Scientist: A helix glutamate sits at the heart of this site on a bacterial HNH endonuclease, hydrogen-bonded to our nanobody's CDR2.

The target is: MTTNYTNTFIAVAPDCPVVVAEAPPVTATPTVAALQFELISEHPYEMTSDEILFAVHAIRNSISEAERAVGWERFFAKDQACLRASPLGKRYGWGTHHDADGRVALHGIGTPEYDRLAYRTDITHKAAMRSSRA

The starting nanobody is: QVQLVESGGGLVQAGGSLRLSCAASGFTPSFPFSYWYRQAPGKEREWVAAISGGTGRQEYADSVKGRFTISRDNAKNTVYLQMNSLKPEDTAVYYCYVVSLGAYWGQGTQVTVSA

Computed backbone of the complex, before any changes:
Amino acid sequence: MTTNYTNTFIAVAPDCPVVVAEAPPVTATPTVAALQFELISEHPYEMTSDEILFAVHAIRNSISEAERAVGWERFFAKDQACLRASPLGKRYGWGTHHDADGRVALHGIGTPEYDRLAYRTDITHKAAMRSSRA
Amino acid sequence: QVQLVESGGGLVQAGGSLRLSCAASGFTPSFPFSYWYRQAPGKEREWVAAISGGTGRQEYADSVKGRFTISRDNAKNTVYLQMNSLKPEDTAVYYCYVVSLGAYWGQGTQVTVSA
């Protein structure tokens, strides 16, 4: 299975509680949302959704470099939630732009680039999942 | 294989300063989070500071806020802890902890603050 999108903008959820994007909190034990945020922010348009989700999984489960190919096969042998389910868009105000190669960058509500992407007519538009409706 | 080496510890009088370094060897592609922890004799290891790799956001334990600063040099794969206004209660072994392809701990560097 794959979680990848191409030529797609995933806007924040309709019930996202913020009007300006916020970085997820930095905590002693990093959350999934915080790991996703930092990986994508450090590597804009370098990683696909599948690569981001697997990198977070690998970090949290201490999967070594040598084990990543097998770990990847096992991870995607099961259904995985896509970035529409991430707190980045549900809670923290981050849209994701997936380019023609499926590579992801974050764009925060309250910025001109978010608005430009949200009003493009030449790409697919989706929204992050609502927090009050799973 | 990632290895972390802390340096910069030593003996310092109260009110003094030290700068710790944590250099990563065996290249890794990214450090989403880097941390400093410390452990005094007979106590549990406690969190001191965190820095995010993508945005450089910093967080501190209440006991060190305003006195310690965590920073990162991505070109050198090195995390720093600047410790100012040191107190005897800061005496501990300081450990670098890095989240990357896994969880990695350094071997620690001793900081001793004399009255």

Colleague: That is target Glu38, numbering sequentially along each chain rather than by an antibody scheme. Binder Phe33 lies between it and target Val26, Pro30, Ala34 and Leu35. Every structure and effect we discuss is computed, not measured.

Scientist: The first trial is G53R in CDR2, where glycine grazes target Glu38 and Glu42. Does it bind worse than the start?

Colleague: Yes, it is predicted worse. No reliable pose emerges, so contacts cannot say why.

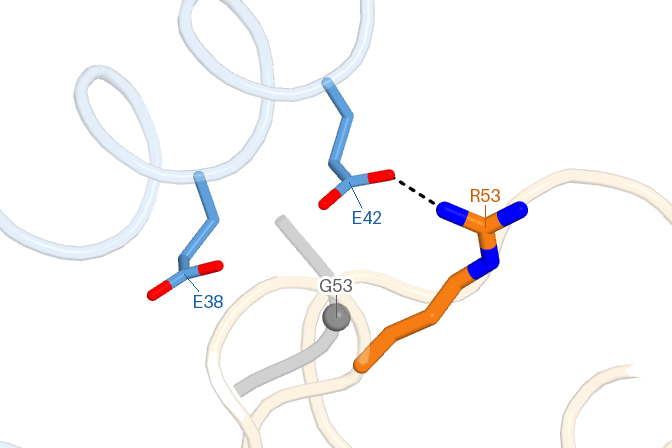
G53R beside target Glu38 and Glu42, with the old side chain gray, the new orange and target residues blue. The close-ups each come from a single predicted structure, whose polar contacts are dashed; the description keeps to bonds found in a majority of the models.

Scientist: In CDR3, Leu101 rests against target Arg68. Is L101F worth pursuing?

Colleague: Yes, predicted binding improves, and this becomes the working design. The ring keeps Arg68 and adds target Ala55, probably filling the space between them better.

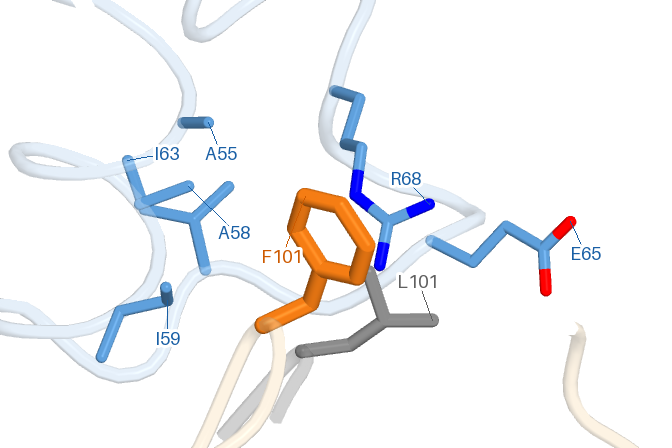
L101F among target Ala55, Ile59 and Arg68.

Scientist: Its neighbours Ser100 and Gly102 skim target Ile59. Is binding worse or better with S100R/G102A?

Colleague: Far worse, by prediction. There is no dependable pose, and neither substitution can be blamed alone.

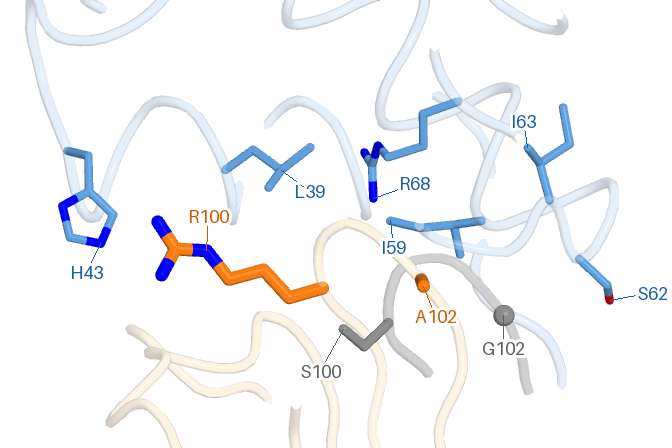
S100R/G102A near target Ile59, Ser62 and Arg68.

Scientist: CDR1's Ser30 brushes target Leu39 and His43, and CDR3's Ala103 brushes target Ser62. Will S30P/A103K engage more strongly?

Colleague: It is expected to, and both are kept. Proline settles against Leu39, while lysine only skirts target Ile59, Arg60 and Ser62. Nonpolar contact or a stiffer loop may help, though the credit cannot be divided.

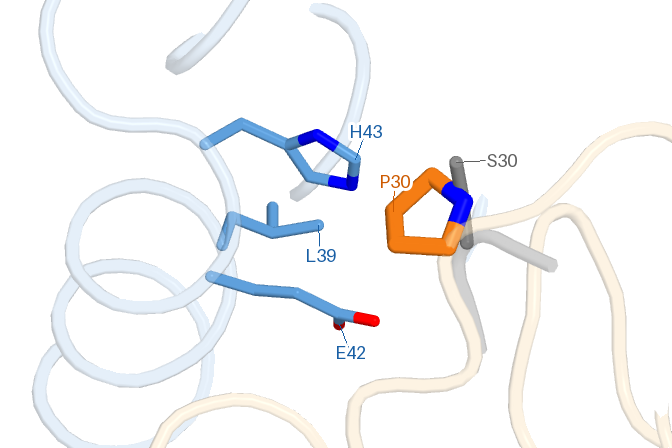
S30P beside target Leu39, Glu42 and His43.

Scientist: CDR1's Pro32 touches target Leu35 and Ile59, and CDR2's Gly54 backbone hydrogen-bonds to target Glu38. Does P32L/G54A leave binding unchanged?

Colleague: No, modelled binding rises, and both carry forward. Leucine meets target Glu38 and Leu39, while alanine keeps the bond and covers target Phe37 and Glu38. Binder Gly53 gains a backbone bond to Glu38 as Thr55 loses one. Binder Pro30 shifts to target Glu42, and Phe101 picks up Leu39. Together they may fit the helix more snugly.

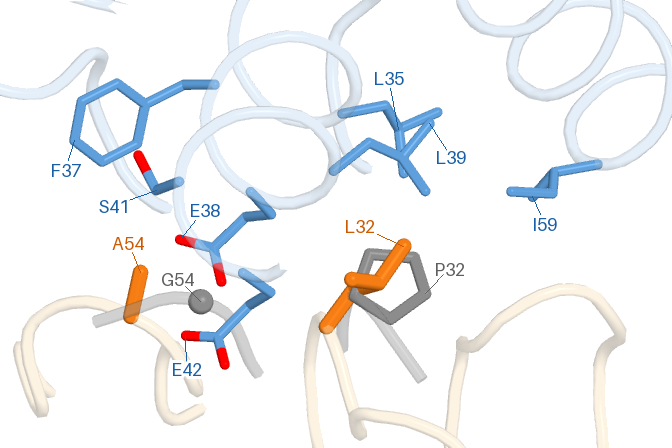
P32L/G54A around target Phe37, Glu38 and Leu39.

Scientist: In CDR3, Ser100 skims target Ile59, and Lys103 now hydrogen-bonds to target Ser62. What happens with S100M/K103A?

Colleague: Predicted binding stays about level, so neither is kept. Both new residues only graze Ile59, which binder Val99 now contacts. The Ser62 bond seems dispensable, or its loss is offset.

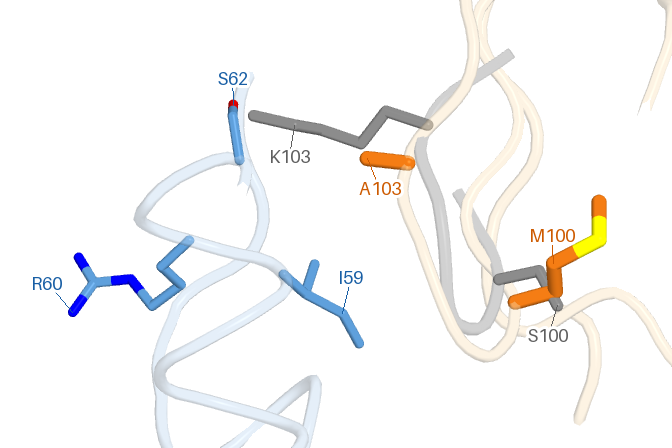
S100M/K103A near target Ile59, Arg60 and Ser62.

Scientist: Gly53's backbone bonds to target Glu38, and CDR3's Val99 lightly touches target Leu35 and Ile59. Is G53K/V99M worse than the working design?

Colleague: Yes, it is computed to be worse. Lysine keeps the bond and forms a salt bridge with target Glu42, and methionine reaches target Pro30. However, binder Pro30 loses Glu42 and Lys103 loses its bond, so the new contacts may disturb the wider fit.

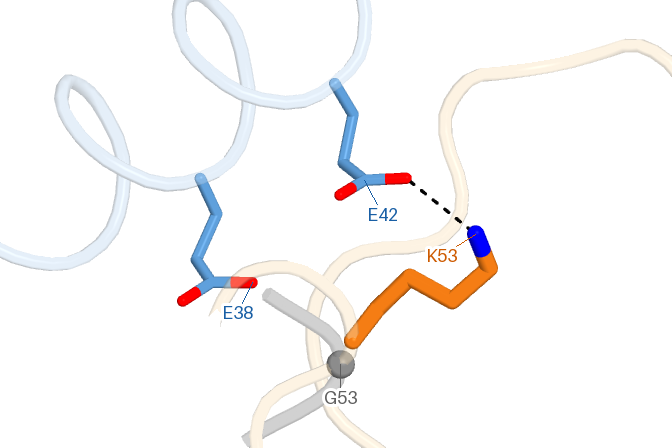
G53K beside target Glu38 and Glu42.

Scientist: CDR1's Tyr35 hydrogen-bonds to the target's Thr27 backbone and lies against its Ala28 and Pro30. Is Y35F worth pursuing?

Colleague: Not for binding, which is predicted about the same, so tyrosine stays. Phenylalanine loses the bond but retains the ring contacts, suggesting the hydroxyl adds little.

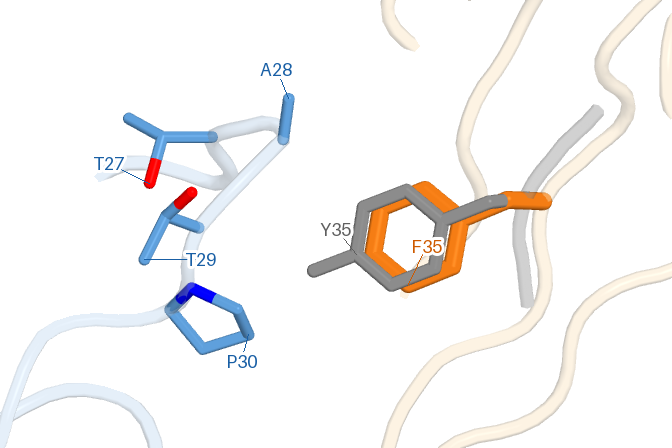
Y35F beside target Thr27, Ala28 and Pro30.

Scientist: Binder Leu32 rests on target Glu38 and Leu39. Worse or better with L32I?

Colleague: Worse, in the prediction. Isoleucine loses Leu39, and binder Pro30 leaves target Glu42 and His43. Branching nearer the backbone probably suits this helix surface less well.

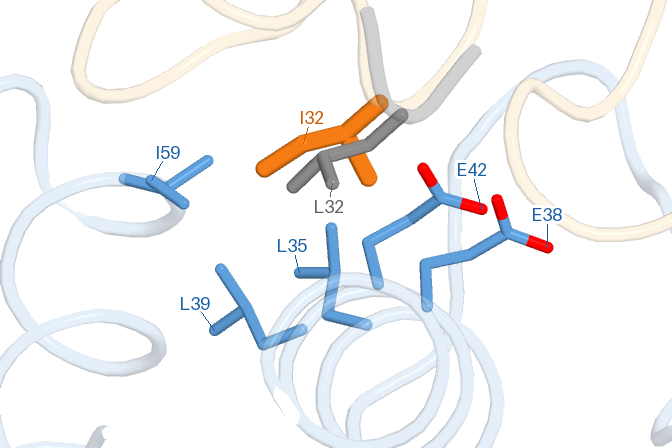
L32I near target Glu38, Leu39 and Glu42.

Scientist: Back at Gly53 and its backbone bond to target Glu38, will G53P strengthen binding?

Colleague: No, it is expected to be far weaker. Proline only grazes target Glu38 and Glu42, while binder Pro30 and Lys103 lose contacts. It lacks an amide hydrogen and restricts the backbone, and either could spoil this loop.

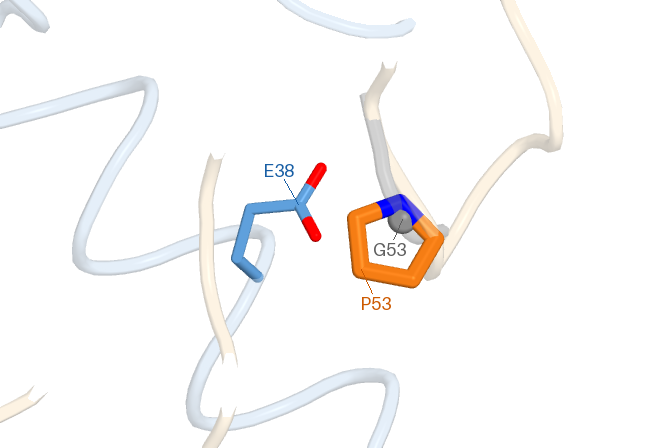
G53P beside target Glu38.

Scientist: Leu32 contacts target Glu38 and Leu39, while CDR2's Arg57 hardly reaches target Val26. Does L32N/R57V leave binding unchanged?

Colleague: No, computed binding falls. Valine sits against Val26, but asparagine loses Leu39, and binder Pro30 loses target His43. The resemblance to L32I suggests, without proving, that position 32 is responsible.

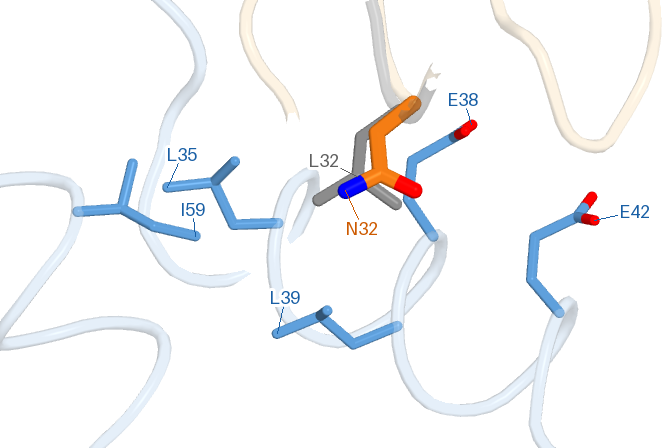
L32N near target Glu38 and Leu39.

Scientist: What happens with L32D/S52A, replacing that same leucine and a CDR2 serine hydrogen-bonded to target Glu38?

Colleague: Predicted binding deteriorates. Aspartate still touches target Glu38 and Leu39, but alanine gives up the bond. Placing a negative charge beside the glutamate and removing its partner could both cost something.

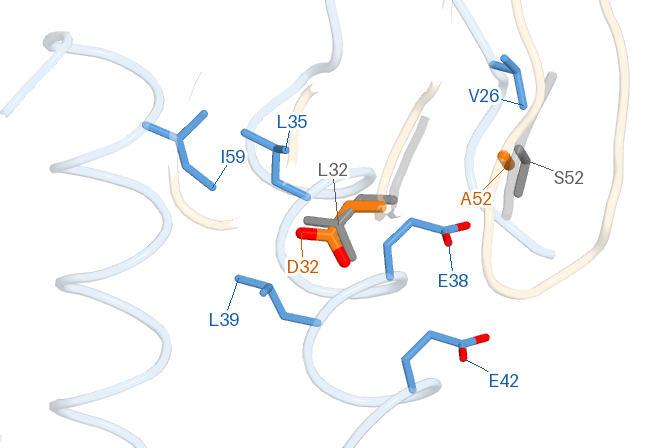
L32D/S52A around target Val26, Glu38 and Leu39.

Scientist: In CDR2, Arg57 skims target Val26, and Gln58 has no lasting contact. Is R57Q/Q58T worse than the working design?

Colleague: No, it is predicted better, and both are adopted. Glutamine lies against Val26, while threonine makes no consistent contact. A shorter, neutral residue may suit that nonpolar spot, but neither substitution is tested alone.

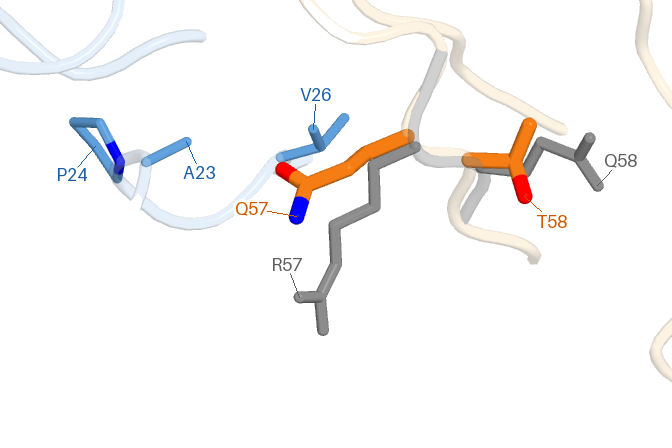
R57Q/Q58T near target Ala23, Pro24 and Val26.

Scientist: CDR2's Glu59 also touches target Val26, and Lys103 bonds to target Ser62. Is E59Q/K103Y worth pursuing?

Colleague: No, modelled binding is far worse. Glutamine retains Val26, and tyrosine trades the bond for contact with target Ile59 and Arg60. These contacts don't explain so large a drop.

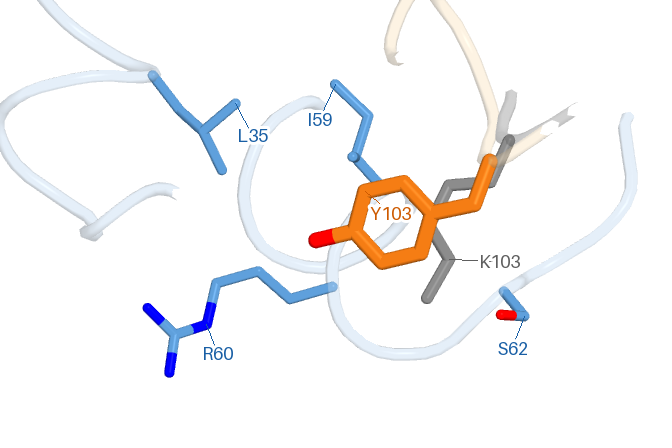
K103Y near target Ile59, Arg60 and Ser62.

Scientist: G53S puts just a small side chain on the glycine bonded to target Glu38. Worse or better?

Colleague: Predicted worse. Serine loses the backbone bond and merely brushes target Glu38 and Glu42. Considering arginine, lysine and proline too, this position probably needs glycine's small size or backbone freedom.

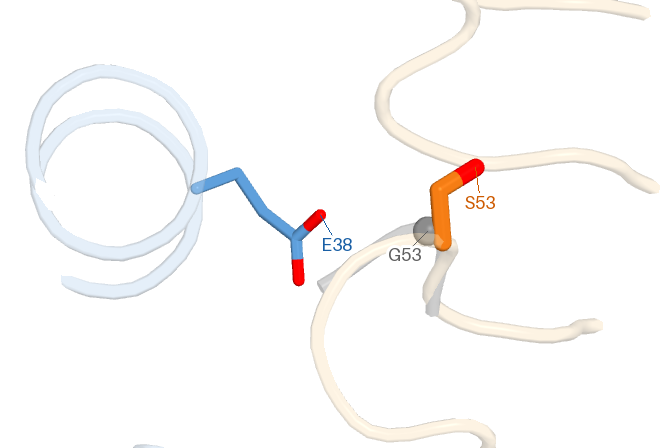
G53S beside target Glu38.

Scientist: CDR1's Phe33 nestles among target Val26, Pro30, Ala34, Leu35 and Glu38. Binder Phe101 touches target Leu39 and Ala55, its backbone bonding to Arg68. Does F33I/F101Y leave binding unchanged?

Colleague: No, expected binding drops. Isoleucine retains only Val26 and Glu38, while tyrosine loses Ala55 but hydrogen-bonds to target His43. An underfilled pocket at position 33 is plausible, though either substitution could contribute.

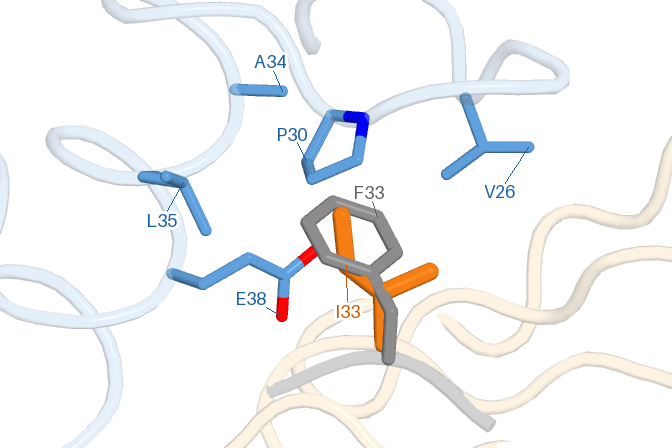
F33I among target Val26, Pro30, Ala34, Leu35 and Glu38.

Scientist: CDR1's Phe31 makes no stable target contact. What happens with F31I?

Colleague: Computed binding stays roughly level, so phenylalanine remains. Isoleucine makes no stable contact either, which is probably why.

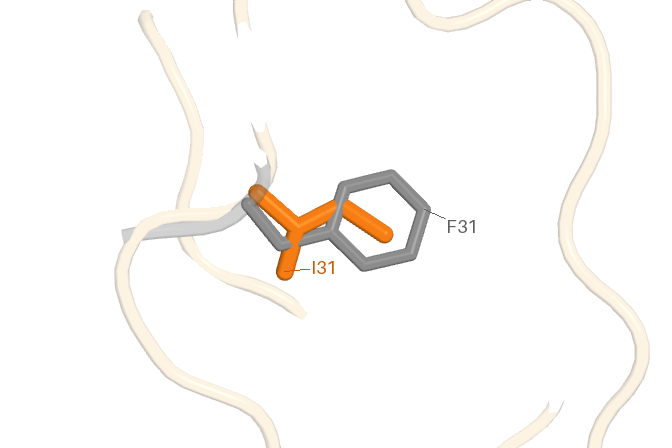
F31I, with no target residue close enough to draw.

Scientist: CDR3's Val99 only grazes target Leu35 and Ile59. Will V99I engage more strongly?

Colleague: Yes, by prediction, and it is kept. Isoleucine reaches target Pro30, probably filling a small nonpolar gap. Methionine reaches it too, but its pairing with G53K obscures its effect.

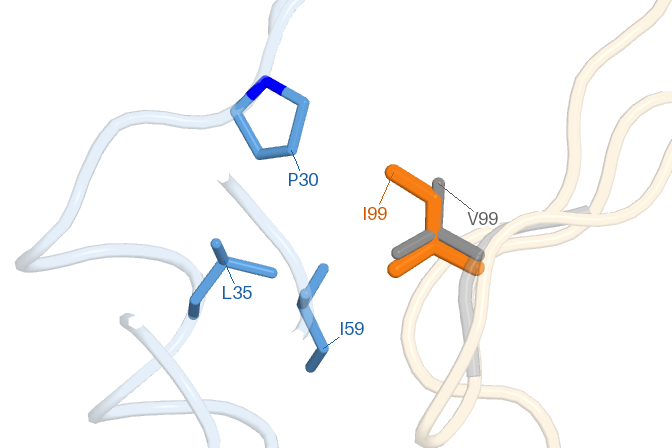
V99I among target Pro30, Leu35 and Ile59.

Scientist: Which design comes out best overall?

Colleague: The one carrying S30P/P32L/G54A/R57Q/Q58T/V99I/L101F/A103K. It is predicted to bind far better than the start, with a confidently modelled interface.

Its sequence is: QVQLVESGGGLVQAGGSLRLSCAASGFTPPFLFSYWYRQAPGKEREWVAAISGATGQTEYADSVKGRFTISRDNAKNTVYLQMNSLKPEDTAVYYCYVISFGKYWGQGTQVTVSA

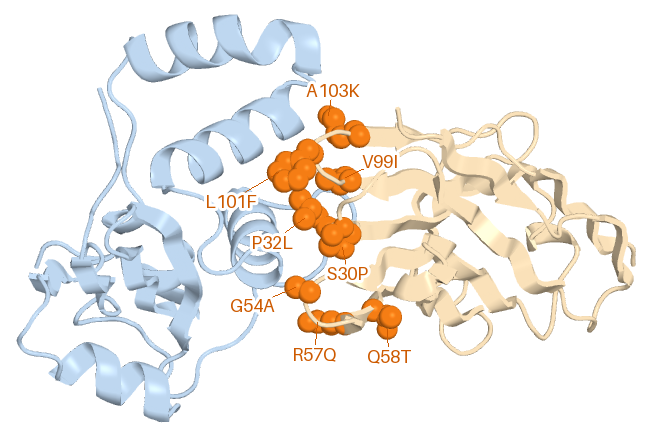
The final complex, with the target pale blue, the binder pale orange and side chains that differ from the start as orange spheres.

Scientist: So what does this target want from a binder?

Colleague: The predictions favor surrounding target Glu38 with hydrogen bonds, from binder Ser52 and the backbone of Gly53 and Ala54. Around these they favor well-shaped nonpolar side chains: Leu32 against target Leu39, Phe33 in the pocket beside target Ala34, Ile99 on target Pro30, and Phe101 across target Leu39, His43, Met47 and Ala55. Along the target's loop, an aromatic ring at binder position 35 covers Ala28, with or without a hydroxyl, and binder Gln57 and Glu59 meet Val26.

They argue against replacing binder Gly53, even when a salt bridge results, and against isoleucine at position 32. With less certainty about the cause, because the substitutions come paired, they also disfavor polar residues at 32, losing Ser52's hydroxyl or Phe33's ring, and the combinations S100R/G102A and E59Q/K103Y.